Shaping a nanobody against a YciI family protein

The target is a YciI family protein from Bacteroidota, or possibly one domain of it. The binding site runs along a helix and takes in nearby loop residues and a little of a strand.

Target sequence: MNEFVLIFRSNGDPHANPSSEQIQERMKWMNTVTAQNKLADSGKRLFGSHATLVESGKKVTAVDDLTTHSYVNGYIVVKTATIEEAIELAKTNPILEMGGSIEVRAVIPPVR

Starting nanobody: QVQLQESGGGLVQPGGSLRLSCAASGSLSEDSAMGWYRQAPGKQREQVATIFSDGSTIYADSVKGRFTISRDNAKNTVYLQMNSLKPEDTAVYYCNAIQATRDSLFKVSWGQGTQVTVSS

Folding the sequences together gives this model.
Amino acid sequence: MNEFVLIFRSNGDPHANPSSEQIQERMKWMNTVTAQNKLADSGKRLFGSHATLVESGKKVTAVDDLTTHSYVNGYIVVKTATIEEAIELAKTNPILEMGGSIEVRAVIPPVR
Amino acid sequence: QVQLQESGGGLVQPGGSLRLSCAASGSLSEDSAMGWYRQAPGKQREQVATIFSDGSTIYADSVKGRFTISRDNAKNTVYLQMNSLKPEDTAVYYCNAIQATRDSLFKVSWGQGTQVTVSS
Repeated sequence: MNEFVLIFRSNGDPHANPSSEQIQERMKWMNTVTAQNKLADSGKRLFGSHATLVESGKKVTAVDDLTTHSYVNGYIVVKTATIEEAIELAKTNPILEMGGSIEVRAVIPPVR
Repeated sequence: QVQLQESGGGLVQPGGSLRLSCAASGSLSEDSAMGWYRQAPGKQREQVATIFSDGSTIYADSVKGRFTISRDNAKNTVYLQMNSLKPEDTAVYYCNAIQATRDSLFKVSWGQGTQVTVSS
């Protein structure tokens, strides 16, 4: 089993709370991941606003400029045999029906 | 932290019935899902049943029509009524809860398990 981070991006109002229906759809998806023994880490919720980029030369920039219409709002870690299996799991997430997206990245295994 | 305590396991003959209970202590959110999983020796843990806060349920195919999940939100307790038990139902049964927390998209909590043995 290998670990993959699923990074969730939304394109709605970053200050809006999810509806009860949205929470239930997310719970049902998370139940599916848990039922398949594929949850490695429940992750963290992230604020969708006030993101800050710190660059080379210690330049500090707010990420909420006019050219960015989406924001990262959280991540989880799943465990699957392959990245293809993690991608198939991500395809079933309800955020995709709302115009959001999921970035799937392999976790480098820790050194012994 | 939510702590889950199972009860109601035991030894029963094939065709018999048992009722499992799982009480949550601590704060369990109103949007939580609660459920039952089981693990037989040498097998992976498998979902048995889950009940969501909207009242919808999911059952494993192997238990449909024989097992019924229900929940008492006032007591933060989930129940599994197991009828027409078969030797294949022998396993440790674990309660779980899935909830949203301030710091995580979701928190998954597990009980310690209760043994169910179906044997003639």

All structures and outcomes here are computed rather than measured, so each verdict on binding is a prediction from a modelled interface. Numbering is sequential along each chain, not by an antibody scheme.

In the starting model, the binder's CDR2 loop lays F52 against target M27, K28 and N31, while binder D54 and S56 make polar contacts with that lysine. In CDR3, I98, F106 and V108 cover a hydrophobic patch formed by target M27, M30 and L39.

The first variant combines D31→E, S53→G, S104→G and L105→N. The predicted outcome, compared with the starting design, is a gain in binding. Binder L105 rested against target F8, R45 and G74, whereas asparagine lies against target K44 and hydrogen-bonds to the backbone of target R45. Binder G104 gives up serine's bond to target G43, while E31 and G53 both make backbone hydrogen bonds with target Q24. A polar residue may suit this loop, though no single edit can be credited. All four are carried forward.

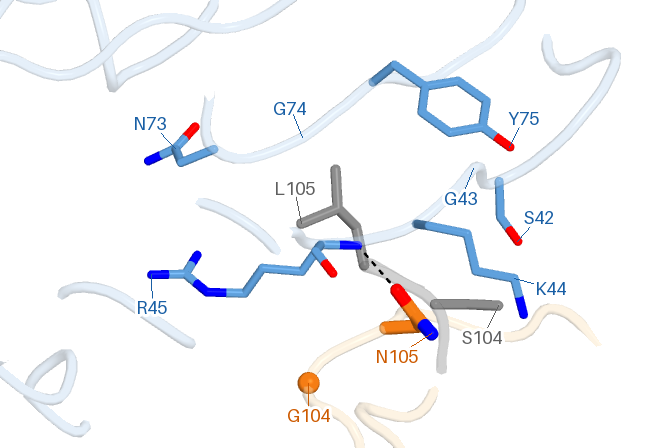
L105→N and S104→G near target G43, K44 and R45, with old side chains gray, new ones orange and target residues blue. In every panel, a dashed line is a polar contact in that particular model; the text follows the consensus of the predictions, so the two can differ.

The variant with T50→Y and F52→D is predicted to underperform the best design so far by a wide margin. Binder Y50 still touches target N31 but lacks threonine's hydrogen bond, and aspartate hardly reaches the helix that phenylalanine covered. The bonds from binder G53, D54 and S56 to target Q24 and K28 also vanish, suggesting that the ring helps seat CDR2.

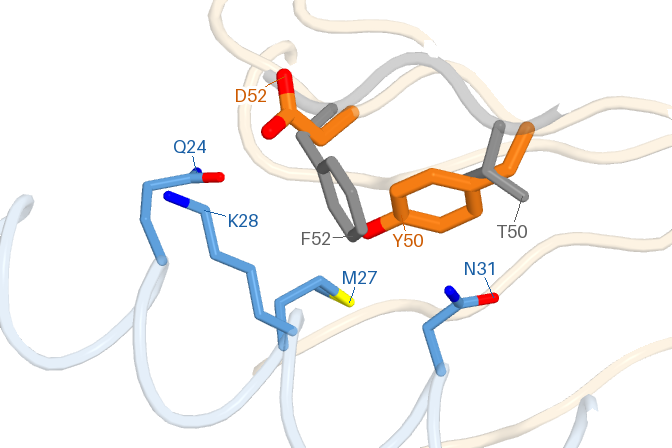
F52→D and T50→Y beside target Q24, M27, K28 and N31.

With T50→K and F52→S, the nanobody is expected to be a far worse binder than the best design so far. The model cannot place it reliably, so its contacts cannot be read. Losing the ring and adding a positive charge near target K28 are both plausible causes.

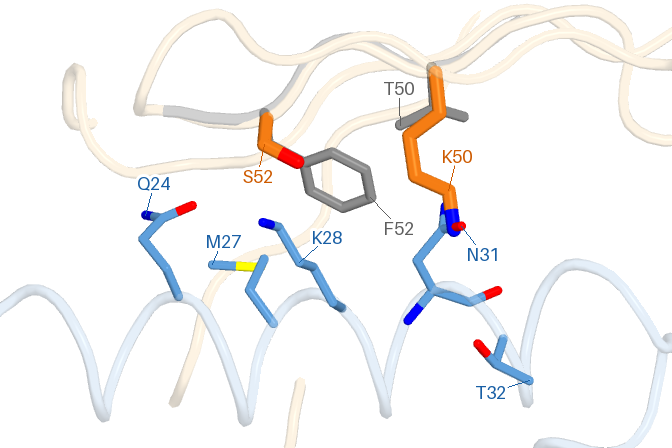
F52→S and T50→K, laid onto the earlier design's pose, near target M27, K28 and N31.

The pair A100→L and V108→I is predicted to benefit binding. Binder A100 only grazed target M27, but leucine reaches target I23. Isoleucine keeps valine's contact with target L39 and adds M30. Fuller coverage of these nonpolar residues seems to outweigh the loss of binder A33 and F52 contacts with target M27. This becomes the best design so far.

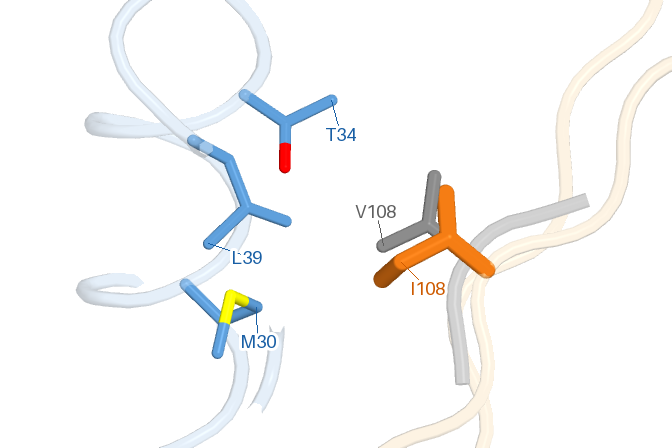
V108→I beside target M30, T34 and L39.

Applied to that design, F52→I, S56→R, L100→A and I108→F strongly disfavor modelled binding. No dependable arrangement of the complex emerges, so contacts cannot explain the loss or divide it among the edits.

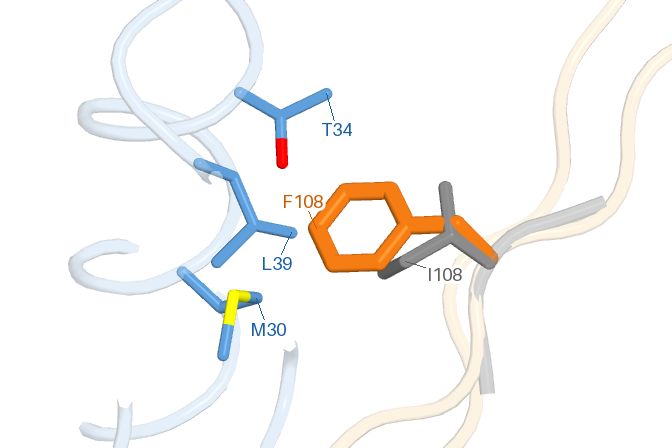
I108→F, laid onto the earlier design's pose, near target M30, T34 and L39.

After E31→N and L100→A, the binder is expected to lose affinity relative to the best design so far. Both original side chains leaned on target I23, and neither shorter replacement does so firmly, although the backbone bond with target Q24 survives. Uncovering that isoleucine probably contributes, as may the lost contact between binder I108 and target M30.

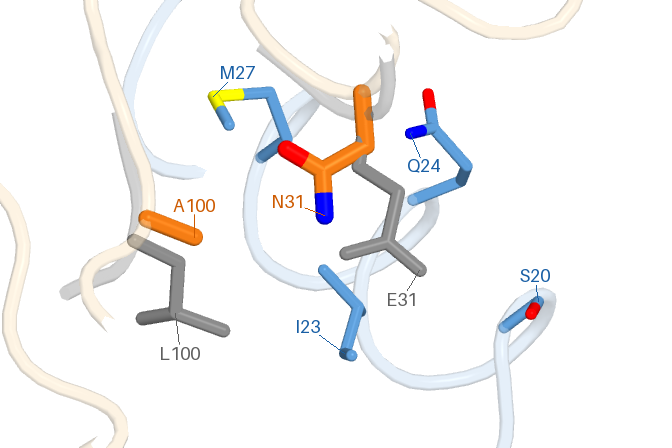
E31→N and L100→A near target S20, I23, Q24 and M27.

The computed outcome for T50→Y with I58→T is a wash, and neither edit is kept. Tyrosine again touches target N31 without a hydrogen bond, and binder position 58 had little contact to lose. Since Y50 is tolerated here, the earlier large loss with T50→Y and F52→D more likely came from replacing the phenylalanine.

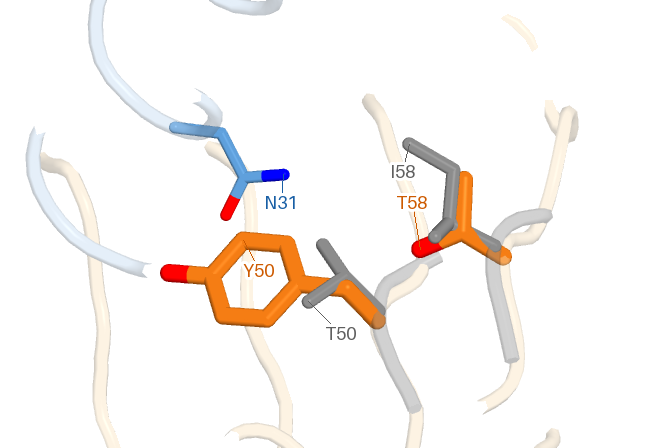
T50→Y and I58→T around target N31.

The variant with M34→R and F106→W is predicted to outperform the best design so far. Tryptophan retains phenylalanine's contacts with target R26, M27 and M30 and extends to I76, although backbone hydrogen bonds with target S42 and A35 are lost and binder L100 eases off target I23. Binder position 34 makes no steady contact before or after. Better filling by the larger ring is the likelier explanation, but the edits are not tested separately. Both are carried forward.

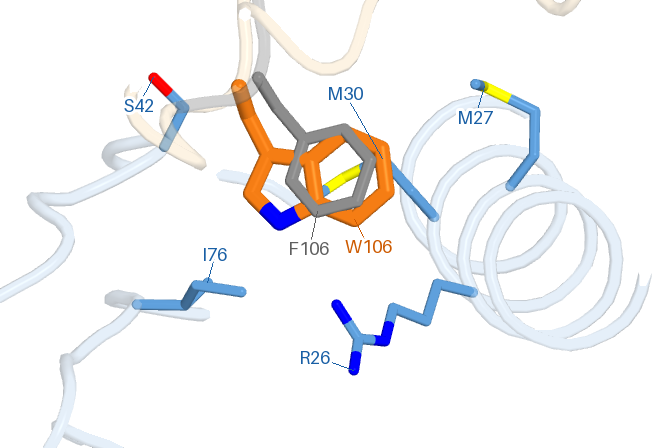
F106→W among target R26, M27, M30, S42 and I76.

With I98→T and G104→S, the model gives a worse binder than the best design so far. Threonine still meets target M27 and M30 but loses N31, while serine settles against target R45. A smaller, more polar side chain may be a poor partner for the methionines.

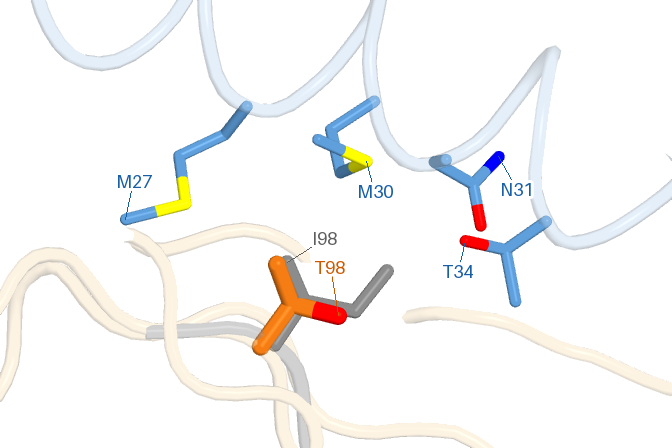
I98→T beside target M27, M30, N31 and T34.

Together, G53→K, D54→K, I58→T and N105→K are predicted to be very harmful to binding. The binder loses its position 53 bond with target Q24, its salt bridge with target K28 and its bond to the backbone of target R45. It shifts on the target, with K54 now bonding to target S20. Added lysines are probably unwelcome at a site already rich in positive charge.

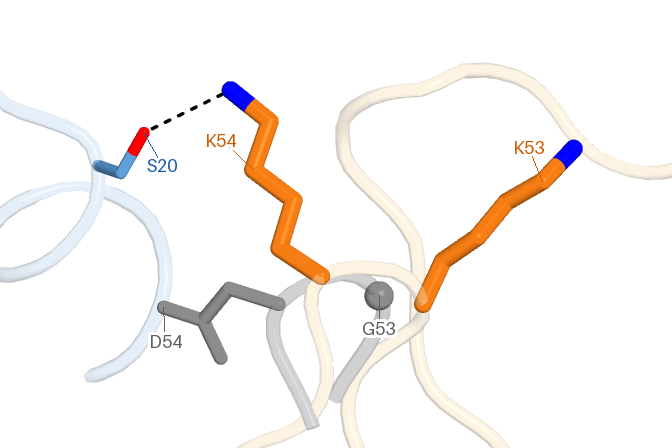
D54→K and G53→K near target S20, with the old binder laid onto the new pose.

Applied to the best design so far, F52→Q and G53→Q sharply disfavor predicted binding. Binder Q52 keeps contact with target N31 but loses M27 and K28, and binder positions 31 and 53 lose their backbone bonds with target Q24. A flexible amide appears unable to replace a flat ring against methionine and the hydrocarbon stem of lysine, though Q53 may share the blame.

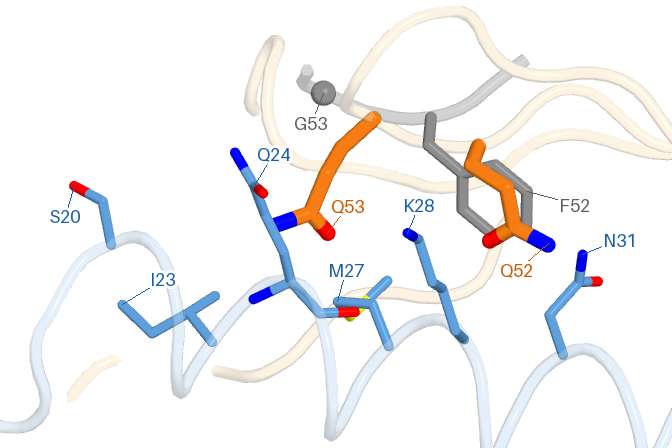
F52→Q and G53→Q facing target Q24, M27, K28 and N31.

After I58→T and Q99→D, expected affinity is about level with the best design so far, which stays unchanged. Both positions lie at the fringe of the interface. Elsewhere, new hydrogen bonds from binder E31 to target S20 and Q24 may offset lost contacts with target M27 and L39.

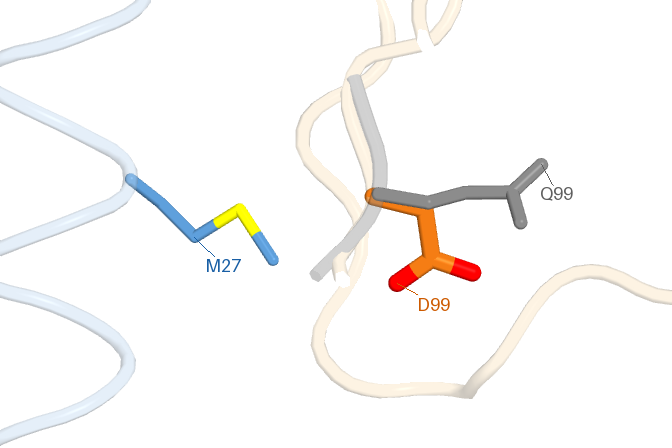
Q99→D beside target M27.

For F52→D, L100→E, G104→F and N105→Q, the predicted outcome is a large loss. The new contacts look attractive: binder D52 forms a salt bridge with target K28, E100 pairs with target R26 and R45, and F104 reaches target N17 and P18. Yet the ring at position 52 is gone, and binder E31 releases target I23 and Q24. Exposed charge pairs must compete with water, and they may not repay what is lost along the helix.

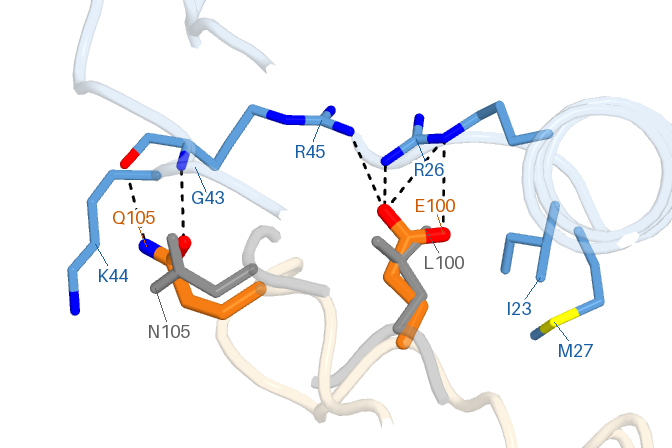
N105→Q and L100→E near target R26, K44 and R45.

The variant with S56→R and I108→W is predicted to underperform the best design so far. Arginine gains a salt bridge with target E25, but replaces serine's hydrogen bond to target K28 with a nearby like charge. Tryptophan adds contacts with target T34 and S42, while binder W106 loses target I76 and binder W110 loses target T34. Repulsion, crowding or both could be responsible.

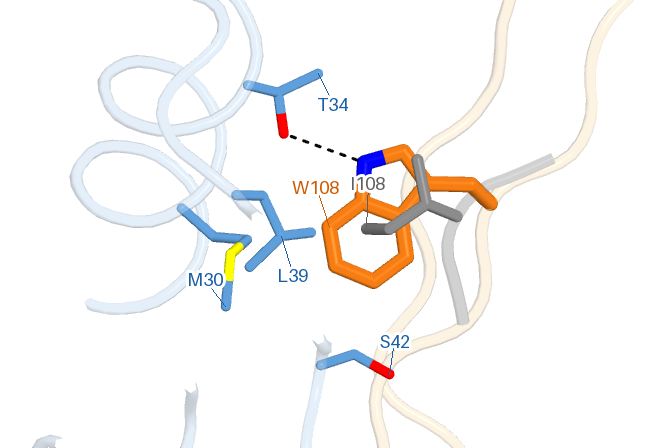
I108→W among target M30, T34, L39 and S42.

With A33→G, F52→I, G104→L and I108→V, the nanobody is expected to be a much worse binder than the best design so far. Binder I52 touches target M27 and K28 but misses N31, and binder S56 loses its bond to the lysine. The smaller residues at 33 and 108 withdraw from target M27 and L39. New contacts between binder L104 and target P18 and R45 apparently cannot compensate.

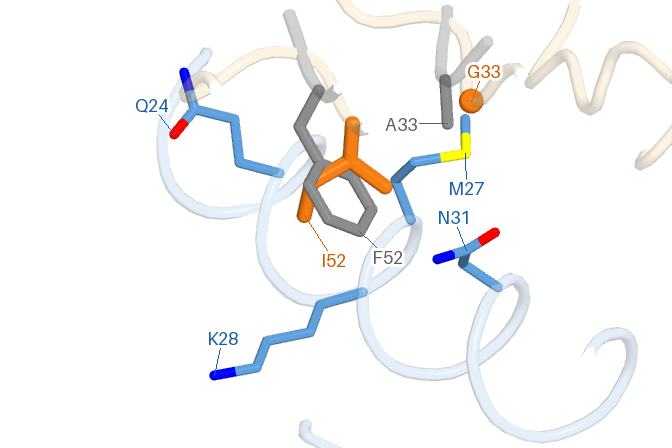
F52→I and A33→G beside target Q24, M27, K28 and N31.

The edits A33→S and Q99→D are predicted to be roughly inconsequential for binding and are not kept. Serine loosens alanine's contact with target M27, which binder position 99 only brushes either way. As in the other Q99→D variant, binder E31 gains hydrogen bonds to target S20 and Q24, perhaps balancing the weaker nonpolar contact.

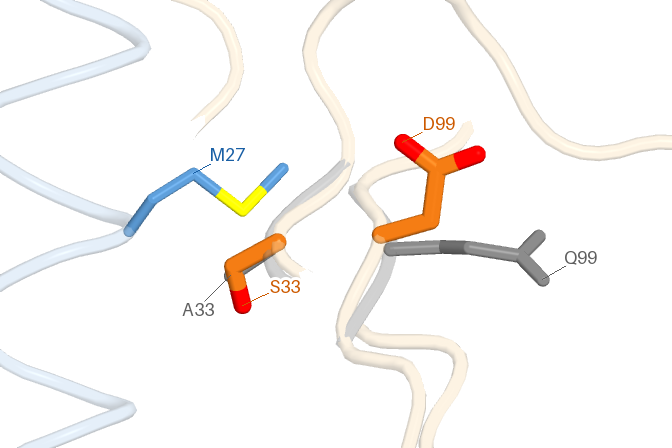
A33→S and Q99→D near target M27.

The best design overall is the one reached with M34→R and F106→W, which also carries D31→E, S53→G, A100→L, S104→G, L105→N and V108→I. It is predicted to bind far better than the starting nanobody, and its interface is modelled with confidence.

Final sequence: QVQLQESGGGLVQPGGSLRLSCAASGSLSEESARGWYRQAPGKQREQVATIFGDGSTIYADSVKGRFTISRDNAKNTVYLQMNSLKPEDTAVYYCNAIQLTRDGNWKISWGQGTQVTVSS

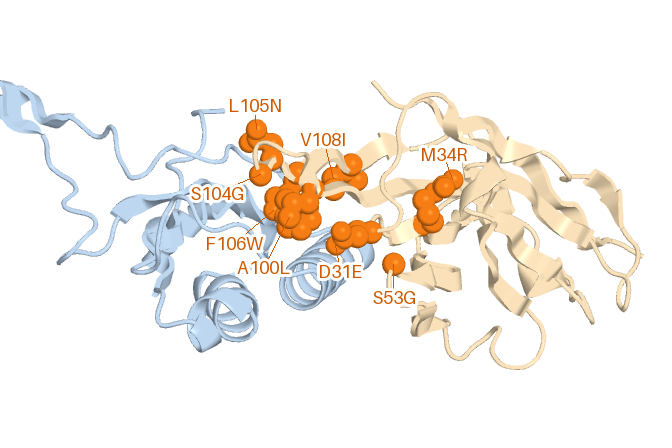
The final complex, with the target pale blue, the binder pale orange and side chains that differ from the start as orange spheres.

Against this target, the predictions favor a hydrophobic core with a polar rim. They favor phenylalanine at binder position 52, over target M27, K28 and N31: every variant replacing it fares far worse, although each also carries other edits. In CDR3 they favor isoleucines at 98 and 108 and a large aromatic residue at 106, which together cover target M27, M30, L39 and I76. Side chains long enough to approach target I23, such as binder E31 and L100, also appear useful.

At the rim, the favored design has binder G53 bonding through its backbone to target Q24, acidic D54 and small polar S56 meeting target K28, and N105 bonding to the backbone of target R45. Binder positions 33, 50, 58 and 99 tolerate some change. The predictions argue against adding positive charge near target K28, shrinking the core side chains or making them polar, and accepting new salt bridges or extra bulk at the cost of existing hydrophobic contacts.